# Design review: a nanobody against UPF0102 protein GXZ75_09325

The nanobody covered a surface of GXZ75_09325, a UPF0102 protein from Clostridia, formed mainly by one face of a helix, the loop after it and the adjoining strand. Charged and polar side chains lay there among aromatic and aliphatic ones. Every structure and outcome described here was computed, and none rests on a binding measurement.

Target sequence: MTFTRLATGKKGEDEAVKELLRRGYHIITRNYRCRFGEIDIIGEKNHQLVFIEVKTRTTLAFGLPQENVNYRKQTKIRRVAQMYLVETRQFHRDISFCVVAVQLNREGKIINIEVIEEAF

Starting nanobody: QVQLVESGGGLVQAGGSLRLSCAASGFTFEPLKDAWYRQAPGKEREWVAAILTLGGYTKYADSVKGRFTISRDNAKNTVYLQMNSLKPEDTAVYYCYVFSNRRYWGQGTQVTVSA

Here is the predicted structure of the unmutated complex.
Amino acid sequence: MTFTRLATGKKGEDEAVKELLRRGYHIITRNYRCRFGEIDIIGEKNHQLVFIEVKTRTTLAFGLPQENVNYRKQTKIRRVAQMYLVETRQFHRDISFCVVAVQLNREGKIINIEVIEEAF
Amino acid sequence: QVQLVESGGGLVQAGGSLRLSCAASGFTFEPLKDAWYRQAPGKEREWVAAILTLGGYTKYADSVKGRFTISRDNAKNTVYLQMNSLKPEDTAVYYCYVFSNRRYWGQGTQVTVSA
């Protein structure tokens, strides 16, 4: 179901933003793109610049979608992050990569959210 | 496993030069960013210089700009800090920093600049 998948992705990202804000993150931008790809969310917490990938899954069973971002995706995200650092001249800042895993039921309600700091 | 091996510290008179090296190995991802930090006695660790692996872009703290140069030899996976026109206030333990999949720190090398 293509429409449901797109709606699920947007819902997951919106819920990730809410959870990040609750945890004290500040959101700098969403959907940052360059020629190497995109990063879902760029935020900061405790003076650290954080590049965030959101993984959203709809499952029939309760549980966490605790899959690591695969190597190719990690490499792409790392290249996009470097372009962001160049564009903003922030190479001196401490950085990290974070994964927010969002699990929804078929009705689009949150079953679980996990924030995996320093994920890769 | 990740290993960082620092070298090149020592005692030097003001106005002199030193070159620090940090040889790195064991990373799953190539380093994204290399940097040097320093910590003087009784002070907090402070950033000195950084270099990005992508494109070799560099940046320096104002206190060292024009005197220090960070560079990287990708073939040797080694980062350098060339320190010229050294001043007594540059006296500190200098730490190699590498960001790959996470932050890694070297053990530090002492630089002492005598008046």

Residues are numbered sequentially along each chain, without an antibody numbering scheme. At the start, the binder's CDR1 reached from target Y71 and R78 on the helix across to the loop and strand. CDR2 covered target Q82 to H92, and CDR3 lay along target D94 to F97. Each mutant was made from, and compared with, the working design, meaning the best one up to that point.

## CDR2 on the helix and loop

The first mutant combined L54Y and Y57M in CDR2 with Y97K in CDR3, and it ranked far worse. Binder L54 had rested on target Q82 and M83, binder Y57 had covered target V86 and F91, and binder Y97 had hydrogen-bonded to target D94. The mutant could not be placed reliably on the target, and the loss could not be assigned to any one substitution.

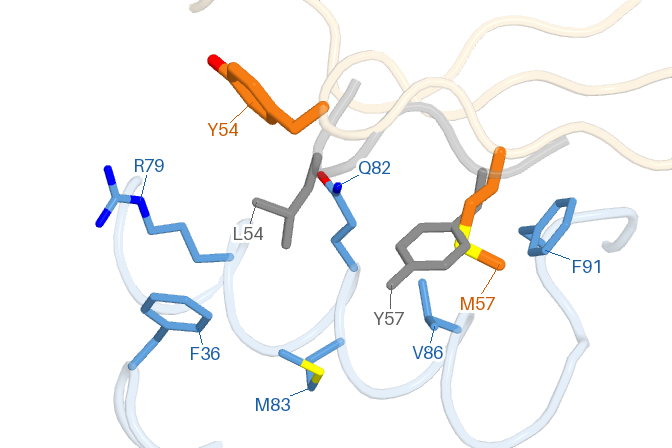
L54Y and Y57M are shown near target Q82, M83, V86 and F91, with old side chains gray, new ones orange and target residues blue. In every panel, a dashed line is a polar contact in that particular model; the description keeps to bonds found in a majority of the models.

L54Q alone gave a predicted loss. The glutamine still lay against target Q82, but the contact with target M83 and the backbone hydrogen bond to Q82 were gone. A polar amide was probably a poorer partner than leucine for the nonpolar methionine.

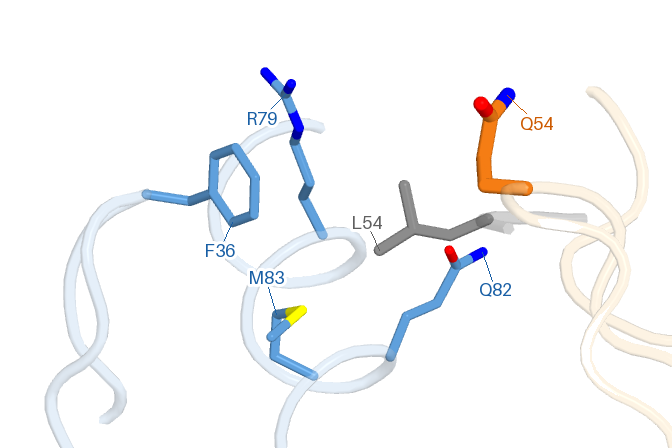
L54Q is shown with target F36, R79, Q82 and M83.

With K59Y, computed binding stayed about level. The tyrosine kept the lysine's contact with target F91 but gave up its hydrogen bonds to target H92 and the R89 backbone. Elsewhere, binder Y57 left F91, while binder Y37 and T53 gained hydrogen bonds to target H92 and Q82, respectively, and binder L54 reached target F36. These changes may have offset each other, and the substitution was not kept.

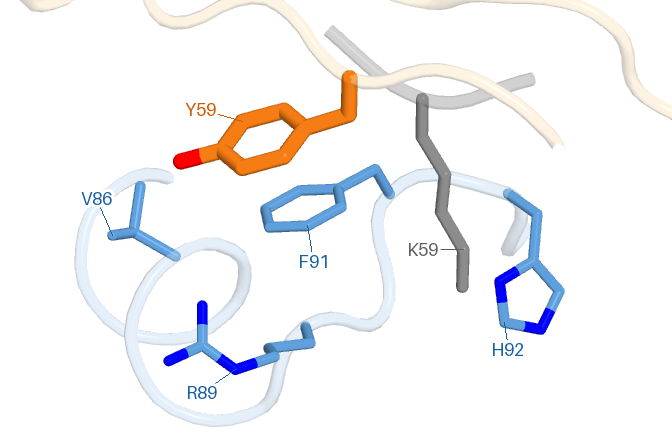
K59Y is shown beside target R89, F91 and H92.

L54G sent computed binding sharply down. No dependable model of the complex emerged, so there were no new contacts to inspect. Glycine removed the side chain that had covered target Q82 and M83, and it may also have loosened CDR2.

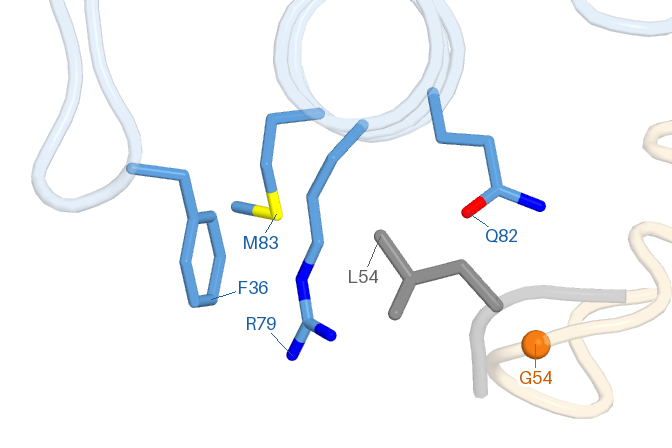
L54G is shown among target F36, R79, Q82 and M83.

Y57I ranked worse, leaving the starting sequence as the working design. Isoleucine touched target V86 and F91 as tyrosine had, and binder Y37, T53 and L54 gained the same contacts as with K59Y. However, binder K59 lost its hydrogen bonds to the target loop, and binder R103 lost its salt bridge to target E118. The short, branched side chain may have shifted how the nanobody sat.

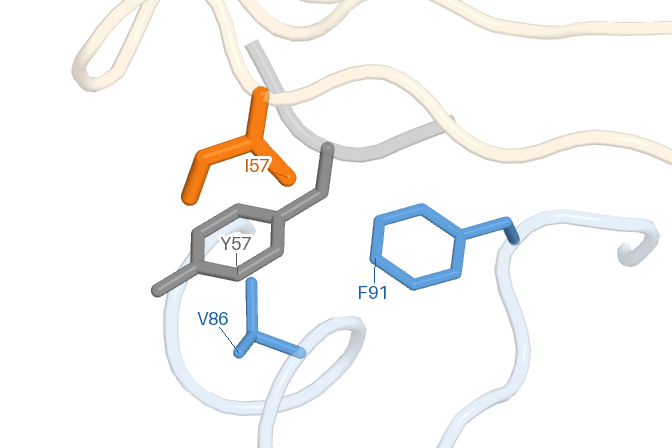
Y57I is shown against target V86 and F91.

## CDR1 and CDR3 around target R78 and F120

F29K brought a predicted gain and entered the working design. The phenylalanine had lain against target Y71, Q74 and R78. The lysine left Y71, hydrogen-bonded to Q74, stayed against R78 and reached target F120. A flexible chain with a polar tip seemed to suit this partly polar patch better than a ring that could not form that bond.

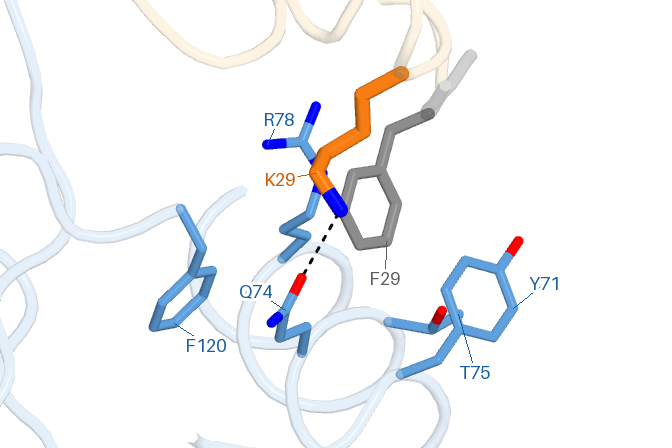
F29K is shown with target Y71, Q74, R78 and F120.

N101S made no appreciable difference to the ranking and was not adopted. Asparagine and serine alike only grazed target R78 and F120, so the exchange of small polar side chains altered little at the interface.

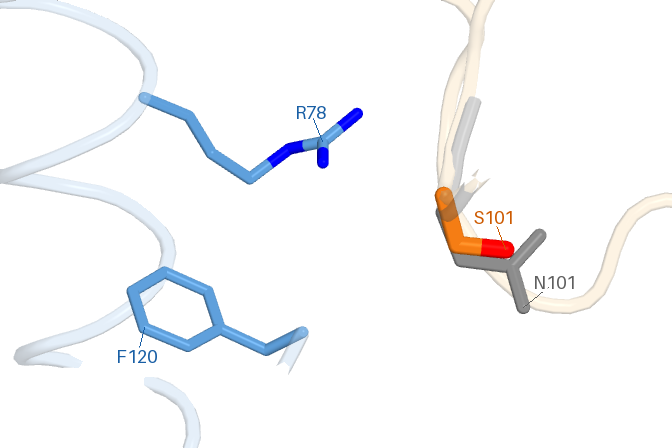
N101S is shown near target R78 and F120.

The F99Y mutant also ranked about the same. Tyrosine preserved the ring's contacts with target I95 and F97, added target S96, and hydrogen-bonded to the backbone of target F97 and F120. The richer contacts did not explain the flat result, although the cost of taking a hydroxyl out of water may have cancelled their benefit. The binder kept F99.

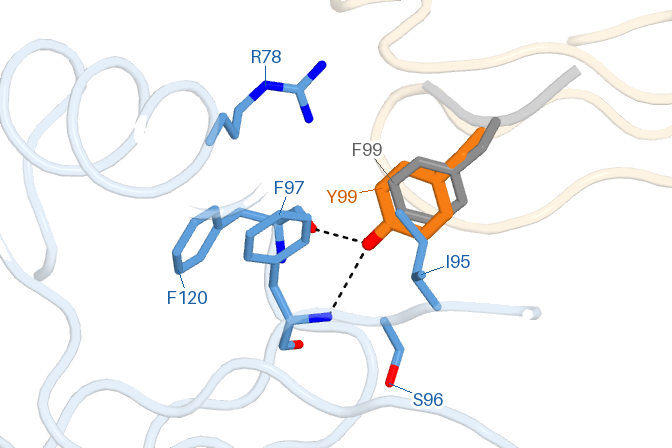
F99Y is shown beside target I95, S96, F97 and F120.

Together, E30Q, S100Q and N101V produced a predicted loss. Binder V101 settled against target F120, and binder Q100 kept the backbone hydrogen bond to target R78. Binder Q30, however, lost the backbone hydrogen bond that E30 had made to R78, and binder K29 no longer lay against that arginine. A looser hold on R78 was a plausible cause, though no substitution was isolated.

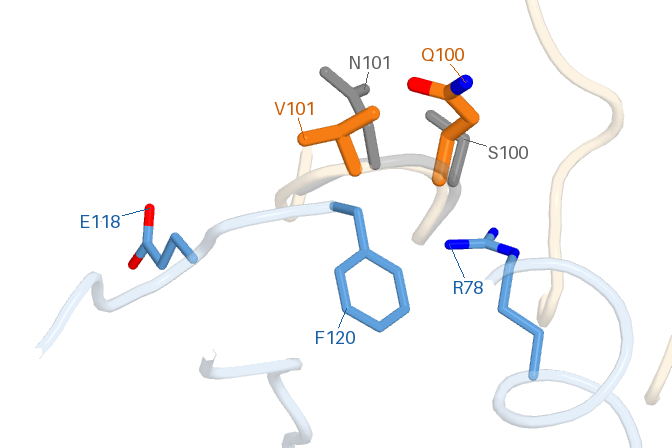
N101V and S100Q are shown with target R78, E118 and F120.

## The loop and strand from target F91 to F97

Computed binding fell steeply with A50L, Y97R and R103S. Binder L50 made fuller contact with target F91, and the salt bridge to target D94 passed from binder position 103 to R97, with S103 hardly reaching it. Meanwhile, binder L52 came away from target L85 and F91, and binder K29 from target R78. The larger residue at 50 might have crowded L52, but the combined change left that untested.

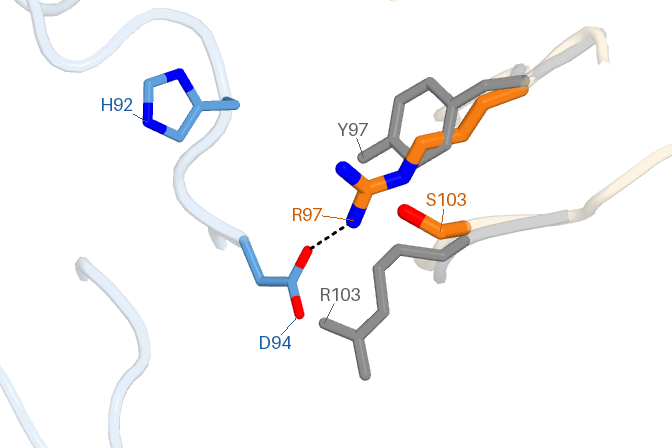
R103S and Y97R are shown near target H92 and D94, with the old binder laid onto the new pose.

The combination of K29F, L32I and K33L ranked far worse. Binder F29 returned to its original contacts, and binder I32 lacked leucine's contact with target I95. Binder L33 touched target F91 but could not replace lysine's hydrogen bonds to the backbone of target F91 and R93. The backbone bond from binder E30 to target R78 also disappeared. Undoing F29K probably contributed, while the shares of the other substitutions remained unknown.

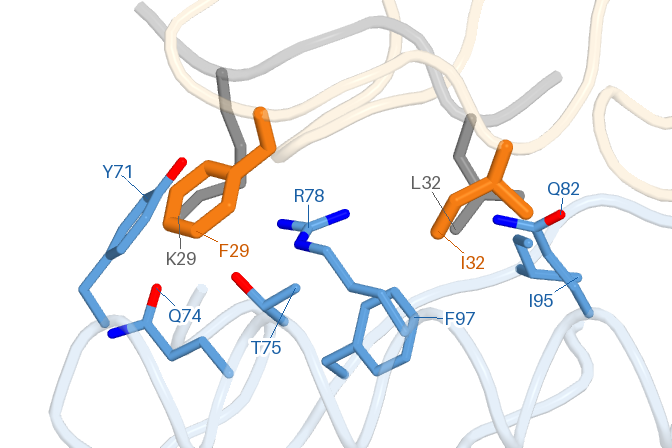
L32I and K29F are shown with target Y71, Q74, R78, Q82, I95 and F97.

R103Y raised computed binding and was carried forward. The tyrosine stayed against target D94, exchanging arginine's salt bridge for a hydrogen bond to the backbone of target I95. Binder Y97 also came to rest on D94. The backbone bond and closer fit along the strand apparently outweighed the lost charge pair.

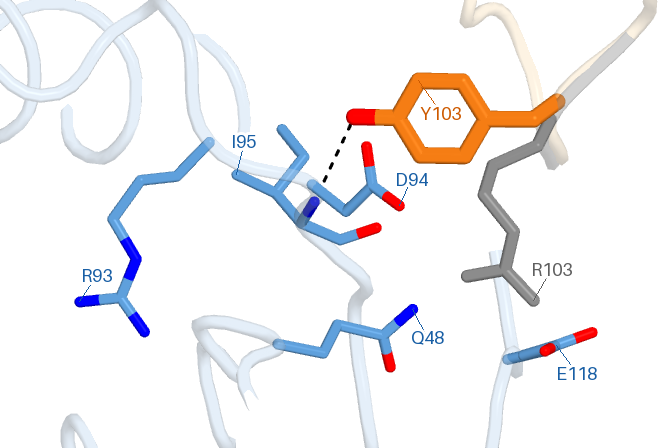
R103Y is shown beside target R93, D94, I95 and E118.

## The surroundings of target F91 and the CDR3 edge

L52A caused a large predicted loss. Leucine had filled the space among target Q82, L85 and F91, whereas alanine only brushed target Q82, V86 and F91. Binder L32 also lost target I95, and binder Y97 lost its packing against target D94. This suggested that the leucine helped seat the nanobody beyond its own patch.

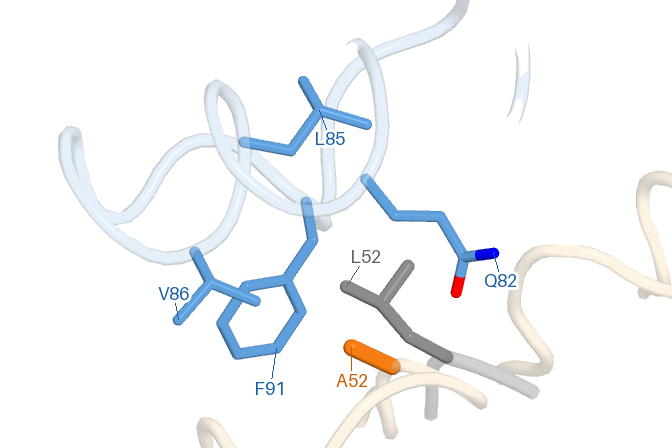
L52A is shown among target Q82, L85, V86 and F91.

A mutant carrying K59D, N101V and Y103K ranked better and became the working design. Binder D59 kept contact with target F91 without lysine's hydrogen bonds to the loop, and binder V101 lay against target F120. Binder K103 gave up the bond to target I95 and restored a salt bridge to target D94. Binder W47 gained target F91 and binder L54 gained target R79, while binder Y97 stopped packing against D94. An acid may have suited the neighborhood of target R89, and valine the F120 ring, but the gain could be credited only to the set.

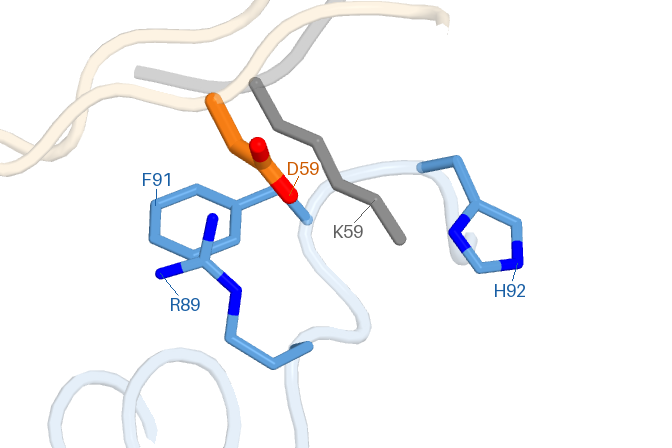
K59D is shown with target R89, F91 and H92.

With L52N, computed binding went far down, and no trustworthy binding orientation was found. Asparagine is close to leucine in size but polar. Taken with L52A, this implied that the space beside target L85 and F91 needed both bulk and nonpolar character.

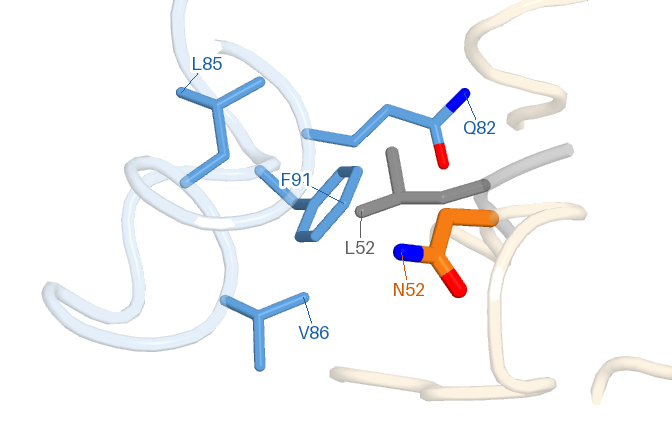
L52N is shown near target Q82, L85, V86 and F91.

Y57M, this time alone, left the ranking essentially unchanged and was not retained. Methionine covered target V86 and F91 as tyrosine had, and binder Y37 gained a hydrogen bond to the backbone of target H92. A long, flexible chain may have replaced the ring more easily than isoleucine did, although the two were tried in different working designs.

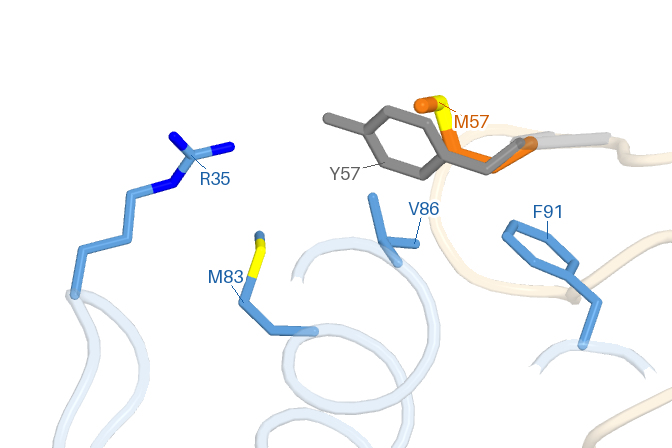
Y57M is shown with target R35, M83, V86 and F91.

## The whole interface

The best design carried F29K, K59D, N101V and R103K, the last by way of tyrosine. It ranked far better than the start, and its interface was predicted with confidence.

Final nanobody: QVQLVESGGGLVQAGGSLRLSCAASGFTKEPLKDAWYRQAPGKEREWVAAILTLGGYTDYADSVKGRFTISRDNAKNTVYLQMNSLKPEDTAVYYCYVFSVRKYWGQGTQVTVSA

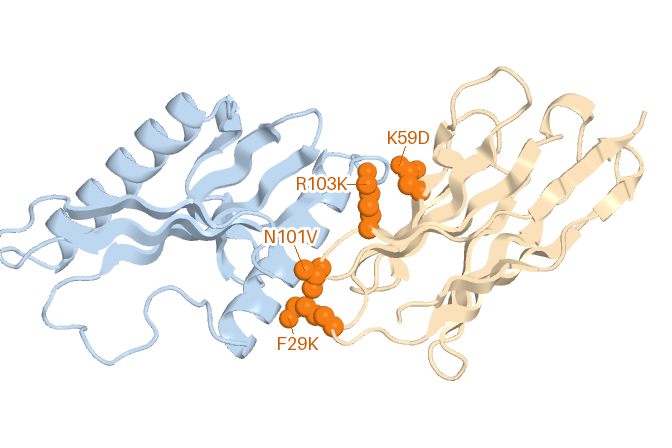
The final complex is shown with the target pale blue, the binder pale orange and the side chains that differ from the start as orange spheres.

The predictions favored a nonpolar CDR2 center, with binder L52 against target L85 and F91 and binder L54 against target Q82 and M83. Tyrosine or methionine served at binder position 57, over target V86 and F91. Binder L32 and an aromatic ring at 99 covered target I95 and F97, while binder K33 bonded to the target loop's backbone. L32 and K33 were never varied alone, so their individual importance was less certain.

Around that center, the predictions preferred lysine to phenylalanine at binder position 29, facing target Q74, and the best design retained backbone bonds from binder E30 and S100 to target R78. At binder position 103, tyrosine reaching the target strand's backbone outranked arginine. Lysine there, paired with target D94, did better still when accompanied by binder D59 and V101.

The changes to avoid were small or polar residues at binder positions 52 and 54, isoleucine at 57, and combinations that pulled the binder away from target R78 or unseated binder L52. Added hydrogen bonds, as with F99Y, did not by themselves ensure a predicted gain.